Student: A loop proline lies within the site on our target, an AMP-binding enzyme C-terminal domain-containing protein from Paracoccaceae.

The target sequence is: MGSTYREALLNQDIYAEGTHLRTGDLGRLDADKFLFITGRAKDLIIRGGHNVDPLMIEDAIMRHPLVGYAGAIGQPDARAGEVPCVYVELIEGAKLTSAELMTFAEAEISDVAALPKYIEILPSLPKTVVGKVFKPDLRRMAITRVFDHALASAALGAQVKAVIESQDRGLVAQITYSRTSSAVQFTKDIPDIHQVLKDFLVRWEVIDHKL

The starting 70-residue minibinder is: MSREEEREARKMADYLERIGRKHNRGELEAALRNIPLPRLQEFLGLPPSTSEEETVREAIRYLRERGVIR

The predicted pose of the binder on its target:
């Protein structure tokens, strides 16, 4: 029968295809999923069927004179698929809160679907060797934050260990038990972990422990 | 002045007017102090040796002259 955890991962993929109109399903509805996959390569954010151009969000945020860099990405959302999320690096010596920057964004962005659900100011954004914002790392950070919050809100001793890029599945969150739990308790918690994470479009897998 | 310098100056001008219209005087002075001093001095045309206190006063004068604040 193989590892229960690896079978649960395979069963998750099967159930996701059988219970949702996402991941792995083909057809006309999968045209939106193909666009979603293509949009990640082109950085499009797809919020509840709306295509949101991250450049429009970034341009609005960059109108703030204290903003040095902005990276807009889609964070996972159980209801909308994705919602806009913005990471910001301020110019050196500037002080600004995320709340102040959200207020600025509300004044500069008229399209409600494009308004960021989450803004976070970091000491520095990840960048390529040529100095452009490296969005794959922002996506990994957002997935980690959203999943860790969802798992903690359900009082589960589980957390994201890493977000990896899979050739055939895109980004995959690797789930392990936290230090407040154990391998045995984690095994018992897998159905609840599945229940918490099932409505997110980001794929996940259990780290292969002897559980 | 380059196009980039003009764009940056417009961003600062727009921001200063926005915070000037939004805040009472104490809040405005606090918001002005959140701007890196060299950037605010450059916008206002002040020498780099200008104190923070004088720079904040000059920013307030700038906003008064434009009718943004009283």
């Amino acid at each position: 029968m193989g590892s229960t955890y690896r079978e649960a991962l395979l069963n998750q993929d099967i159930y996701a295809e059988g219970t949702h109109l996402r991941t792995g399903d083909l057809g006309r509805l999968d045209a939106d999923k193909f666009l979603f996959i293509t949009g990640r390569a082109k950085d499009l954010i797809i919020r509840g069927g709306h295509n949101v151009d991250p450049l429009m969000i970034e341009d609005a945020i960059m109108r703030h004179p204290l903003v040095g860099y902005a990276g807009a990405i889609g964070q996972p959302d159980a209801r909308a698929g994705e919602v806009p999320c913005v990471y910001v690096e301020l110019i050196e010596g500037a002080k600004l809160t995320s709340a102040e920057l959200m207020t600025f964004a509300e004044a500069e962005i008229s399209d409600v679907a494009a308004l960021p659900k989450y803004i976070e100011i970091l000491p520095s954004l990840p960048k390529t060797v040529v100095g452009k914002v490296f969005k794959p790392d922002l996506r990994r950070m957002a997935i980690t934050r959203v999943f860790d919050h969802a798992l903690a809100s359900a009082a589960l001793g589980a957390q994201v260990k890493a977000v990896i890029e899979s050739q055939d599945r895109g980004l995959v969150a690797q789930i392990t038990y936290s230090r407040t739990s154990s391998a045995v308790q984690f095994t018992k918690d897998i159905p609840d972990i599945h229940q918490v994470l099932k409505d997110f479009l980001v794929r996940w897998e259990v780290i292969d422990h002897k559980l | 002045m380059s196009r980039e310098e003009e764009r940056e100056a417009r961003k600062m001008a727009d921001y200063l007017e926005r915070i000037g219209r939004k805040h009472n005087r104490g809040e405005l002075e606090a918001a002005l102090r959140n701007i890196p001093l060299p950037r605010l001095q450059e916008f206002l045309g002040l020498p780099p040796s200008t104190s923070e206190e004088e720079t904040v006063r000059e920013a307030i004068r700038y906003l008064r002259e434009r009718g943004v604040i009283r």

How does it meet that proline?

Tutor: Every structure and binding outcome here is computed, not measured. The proline is target P65, touched by K11, M12 and Y15 on the binder's first helix. Further along, binder R18 reaches target F104. Binder N34, I35, P36 and R39 lie against target loops around L66 and I91 to K95.

Student: Is the binder mutation R18->F tolerated without loss of affinity?

Tutor: Yes, and predicted affinity even improves. Arginine touches target F104 and forms a salt bridge with E108. Phenylalanine gives up that bridge but rests against T103, F104 and A107, suggesting that this helical patch favors a nonpolar ring. This design becomes the running best.

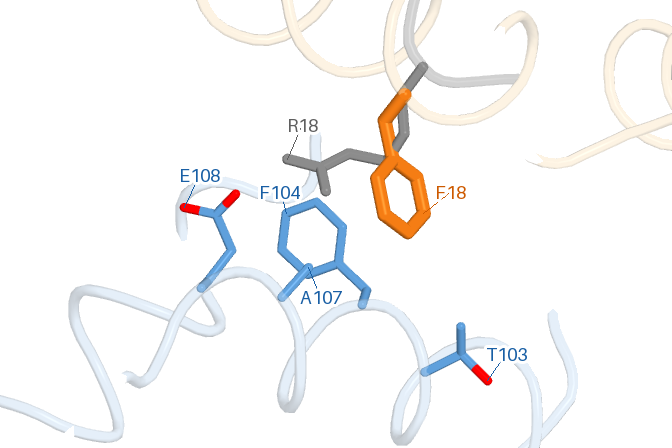
R18->F beside target T103, F104, A107 and E108, with the old side chain gray, the new one orange and target residues blue. Each close-up shows one of several predicted models, with close polar atoms joined by dashes; some don't hold up in repeat predictions, and the text doesn't count them.

Student: What is the net effect of adding M12->I and P36->V?

Tutor: A large predicted loss. Binder M12 normally meets target P65, while P36, in a loop, nestles against target I91, G93 and A94. The variant has no reliable placement, so neither mutation can be singled out.

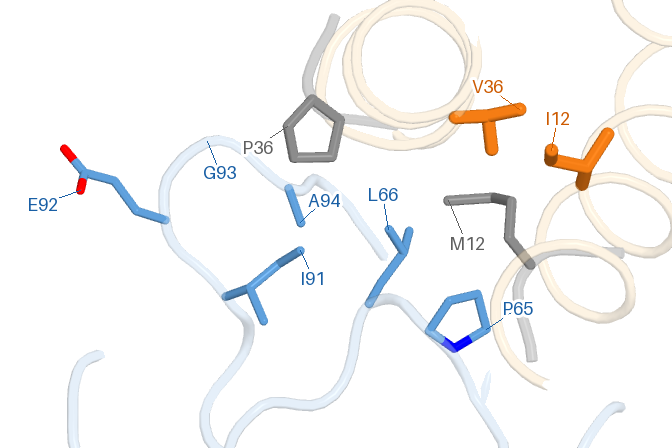
M12->I and P36->V laid onto the earlier pose, near target P65, I91, G93 and A94.

Student: Should I expect E42->T to boost binding?

Tutor: No, expect no change. Neither side chain at this third-helix position keeps contact with the target, and E42 stays.

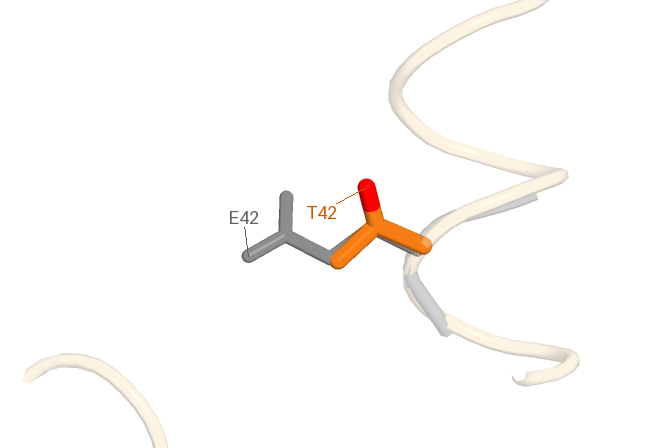
E42->T, with no target residue close enough to draw.

Student: Are K11->R and R39->K tolerated together?

Tutor: No, predicted affinity falls. Binder K11 hydrogen-bonds to the backbone of target M62, and arginine adds bonds to the H64 and V67 backbones. On the binder's third helix, either residue at 39 touches target I91. These contacts don't explain the decline, but they show that extra hydrogen bonds need not improve a design.

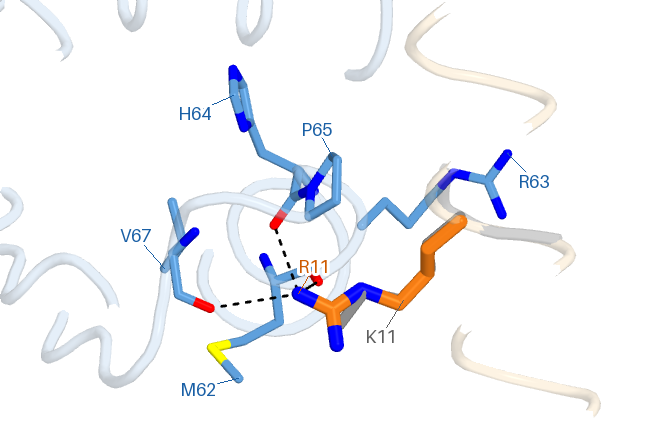
K11->R beside target M62, H64, P65 and V67.

Student: What happens to binding with F18->W and P36->A?

Tutor: It is predicted to drop sharply, with no dependable bound arrangement. Tryptophan may be too bulky beside target F104, or alanine may loosen a loop that proline holds against target G93 and A94.

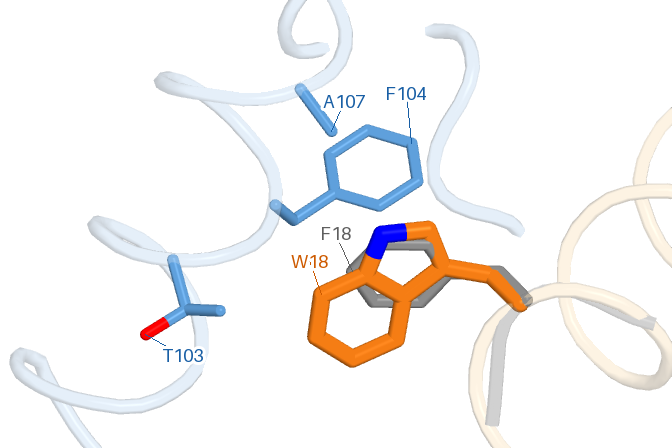
F18->W overlaid on the earlier pose, near target T103, F104 and A107.

Student: Would K11->L with Y15->F boost binding?

Tutor: No, expect a steep decline. Leucine cannot make lysine's hydrogen bond to target M62, and phenylalanine removes the hydroxyl from a ring that now lies against target H64, P65 and F104. Either loss of polarity might explain why the binder's placement becomes uncertain.

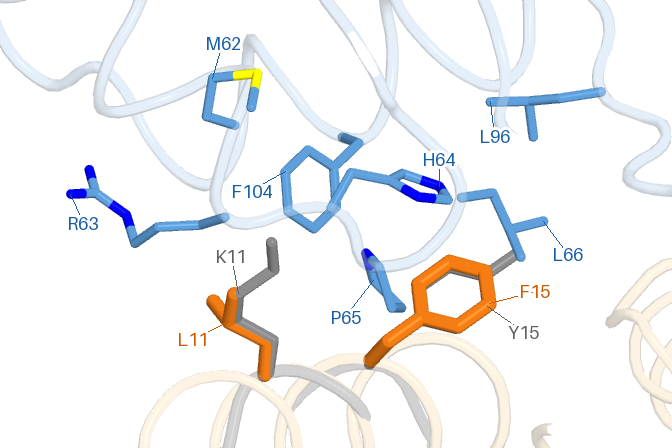
K11->L and Y15->F on the earlier pose, near target M62, H64, P65 and F104.

Student: Can the binder take Y15->V and F18->V without losing affinity?

Tutor: No, the predicted loss is large, and no convincing complex emerges. Valines probably cannot span the surface from target P65 to A107 as the two rings do, and valine also suits helices poorly.

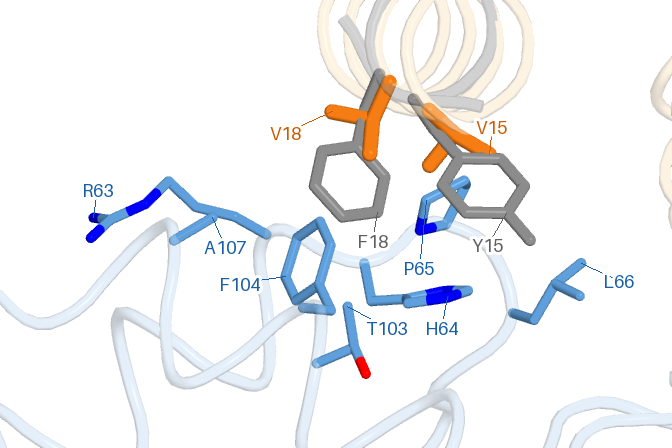
Y15->V and F18->V on the earlier pose, near target H64, P65, F104 and A107.

Student: What is the net effect of E4->R and D14->N?

Tutor: A net gain in predicted binding. Neither first-helix position holds a target contact before or after, so contacts don't explain it. The binder becomes more positive, which might matter. Both mutations join F18 in the running best.

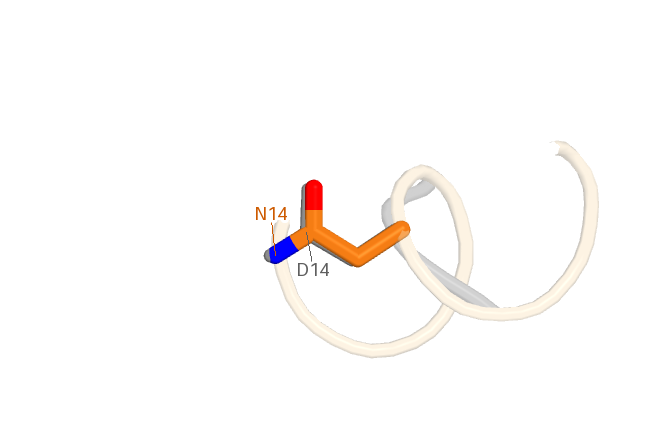
D14->N, with no target residue within drawing range.

Student: Should I expect a boost from K11->R with F18->Y?

Tutor: No, expect a large decline. Arginine again adds bonds to the backbones of target H64 and V67, while tyrosine keeps target F104 but loses T103 and A107. Its hydroxyl may suit that patch poorly, though neither mutation is isolated here.

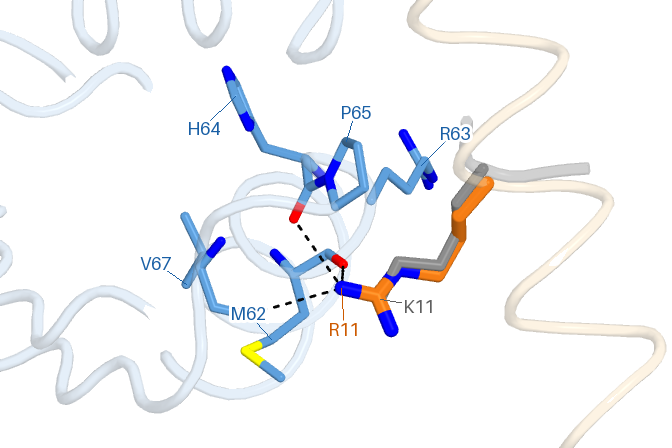
K11->R near target M62, R63, H64, P65 and V67.

Student: Is M12->I tolerated alone?

Tutor: No, modelled affinity drops. Both residues touch target P65, so the cause is unclear. Flexible methionine may fit the proline ring, or its own helix, better than branched isoleucine.

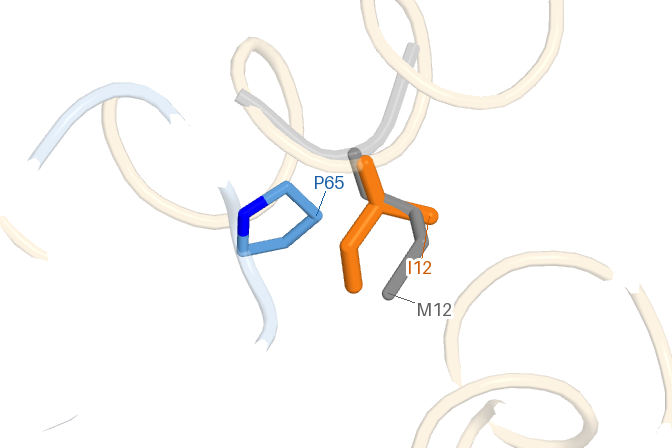
M12->I beside target P65.

Student: Where do I35->F and P36->I leave binding?

Tutor: Far weaker, by prediction. Binder I35 ordinarily meets target L66, and P36 meets target I91, G93 and A94. The variant cannot be placed with confidence, perhaps because these facing loops leave little room for larger side chains.

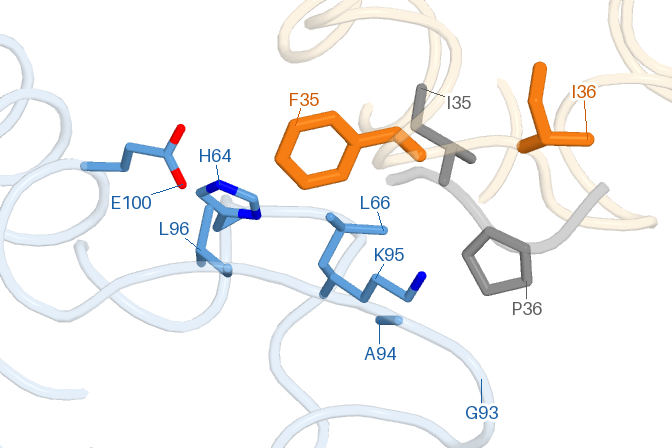
I35->F and P36->I on the earlier pose, near target L66, G93, A94 and K95.

Student: Are E6->R and A31->L likely to strengthen binding?

Tutor: No, expect about the same. Position 6 on the first helix makes no lasting contact either way, and L31 on the second only grazes target E100. Neither is kept.

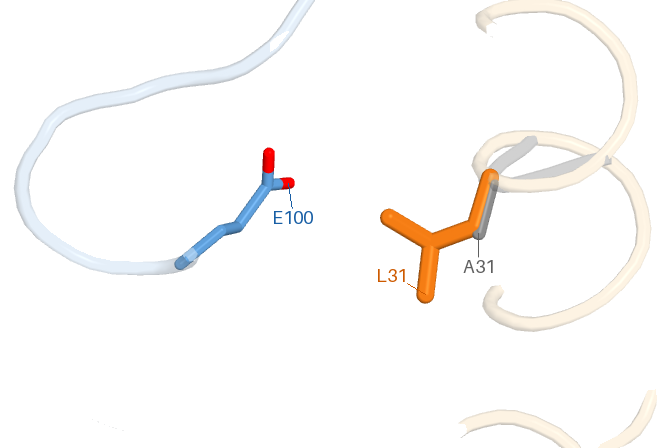
A31->L near target E100.

Student: Are K22->Q and V56->I tolerated?

Tutor: Yes, with predicted affinity essentially unchanged. On the first helix, Q22 brushes target T103, where lysine has no stable contact. Position 56, on the fourth, stays out of the interface. The running best stands.

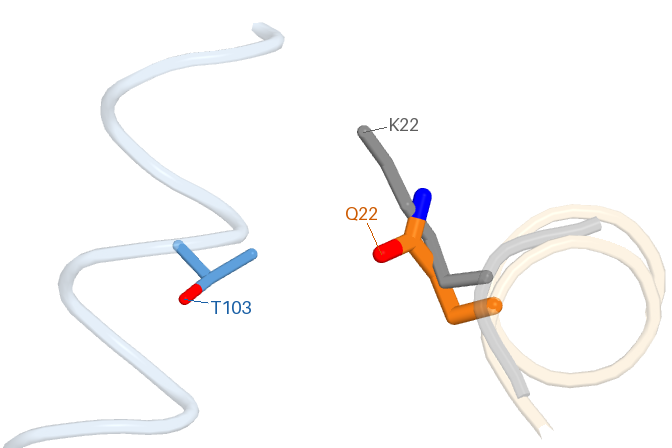
K22->Q near target T103.

Student: What does A30->R do to binding overall?

Tutor: No net effect is predicted. Neither residue at this second-helix position engages the target consistently, so A30 remains.

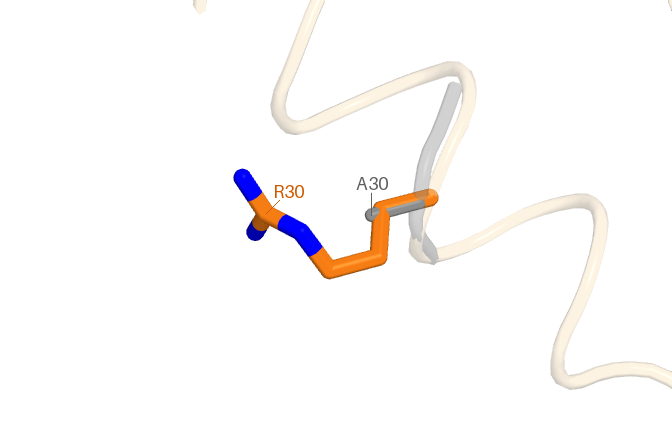
A30->R, with no target residue near enough to show.

Student: Should A31->L alone boost binding?

Tutor: No, expect no change. Unlike alanine, leucine rests against target E100, but a nonpolar group probably gains little beside a charged glutamate. It is not carried forward.

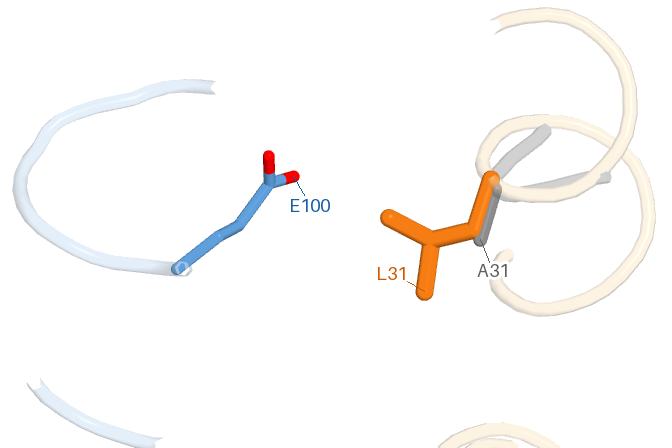
A31->L beside target E100.

Student: Does affinity survive P36->F?

Tutor: No, it is predicted to fall steeply, and the fit against target I91, G93 and A94 gives way to an uncertain placement. This design isolates position 36. Since the designs with valine, alanine and isoleucine also fare badly, proline's compact shape and backbone constraint probably matter more than hydrophobicity alone.

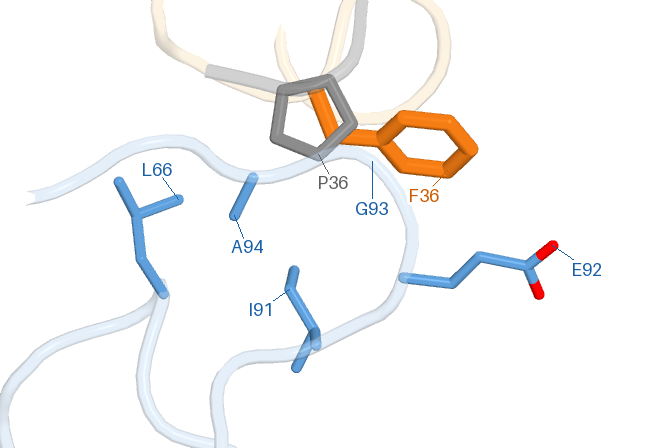
P36->F on the earlier pose, near target L66, I91, G93 and A94.

Student: What is the net effect of R10->E?

Tutor: Essentially none is predicted. The charge reverses at a first-helix position with no persistent target contact in either form, so overall positive charge is no simple rule. R10 stays.

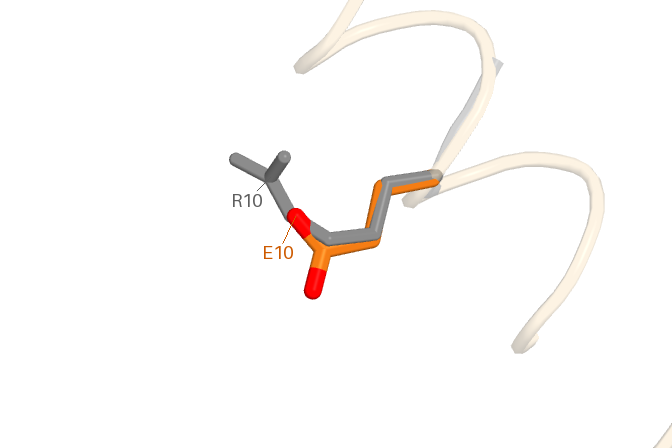
R10->E, with no target residue close enough to appear.

Student: Should I expect F18->R with E42->R to boost binding?

Tutor: No, expect a large decline. R18 regains the salt bridge to target E108 and keeps F104 but loses T103 and A107, while position 42 remains unengaged. The earlier gain from R18->F alone points to position 18, though R42 may contribute.

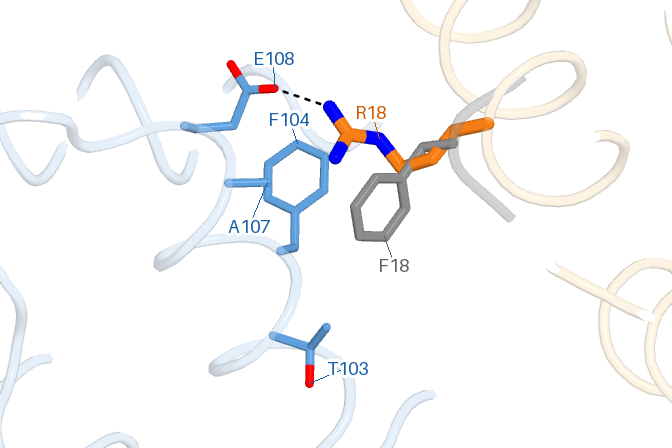
F18->R beside target T103, F104, A107 and E108.

Student: Which design is best overall?

Tutor: The one carrying E4->R, D14->N and R18->F, predicted to bind far better than the start, with a confidently modelled interface.

Its sequence is: MSRREEREARKMANYLEFIGRKHNRGELEAALRNIPLPRLQEFLGLPPSTSEEETVREAIRYLRERGVIR

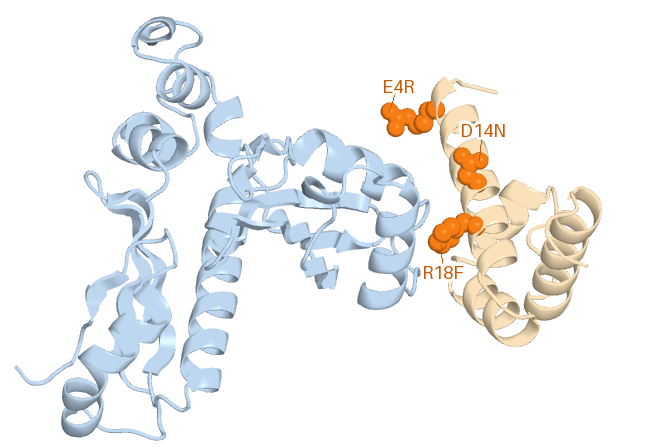
The final complex, with the target pale blue, the binder pale orange and side chains changed from the start as orange spheres.

Student: So what does this target want from a binder?

Tutor: On the first helix, the predictions favor phenylalanine at 18 against target T103, F104 and A107, and methionine at 12 against target P65. They also favor tyrosine at 15 over target H64, P65 and F104, and lysine at 11 bonding to target M62's backbone, though that evidence comes from paired mutations. R4 and N14 help as a pair, for unclear reasons.

Against the target's loops, they favor proline at binder position 36. Around it, the best design keeps N34's backbone hydrogen bond to target K95, nonpolar I35 on target L66 and the long R39 side chain on target I91, none tested alone. The predictions argue against replacing that proline, shrinking both aromatic rings, or putting charge back at 18, and they offer little reward for added contact with target E100.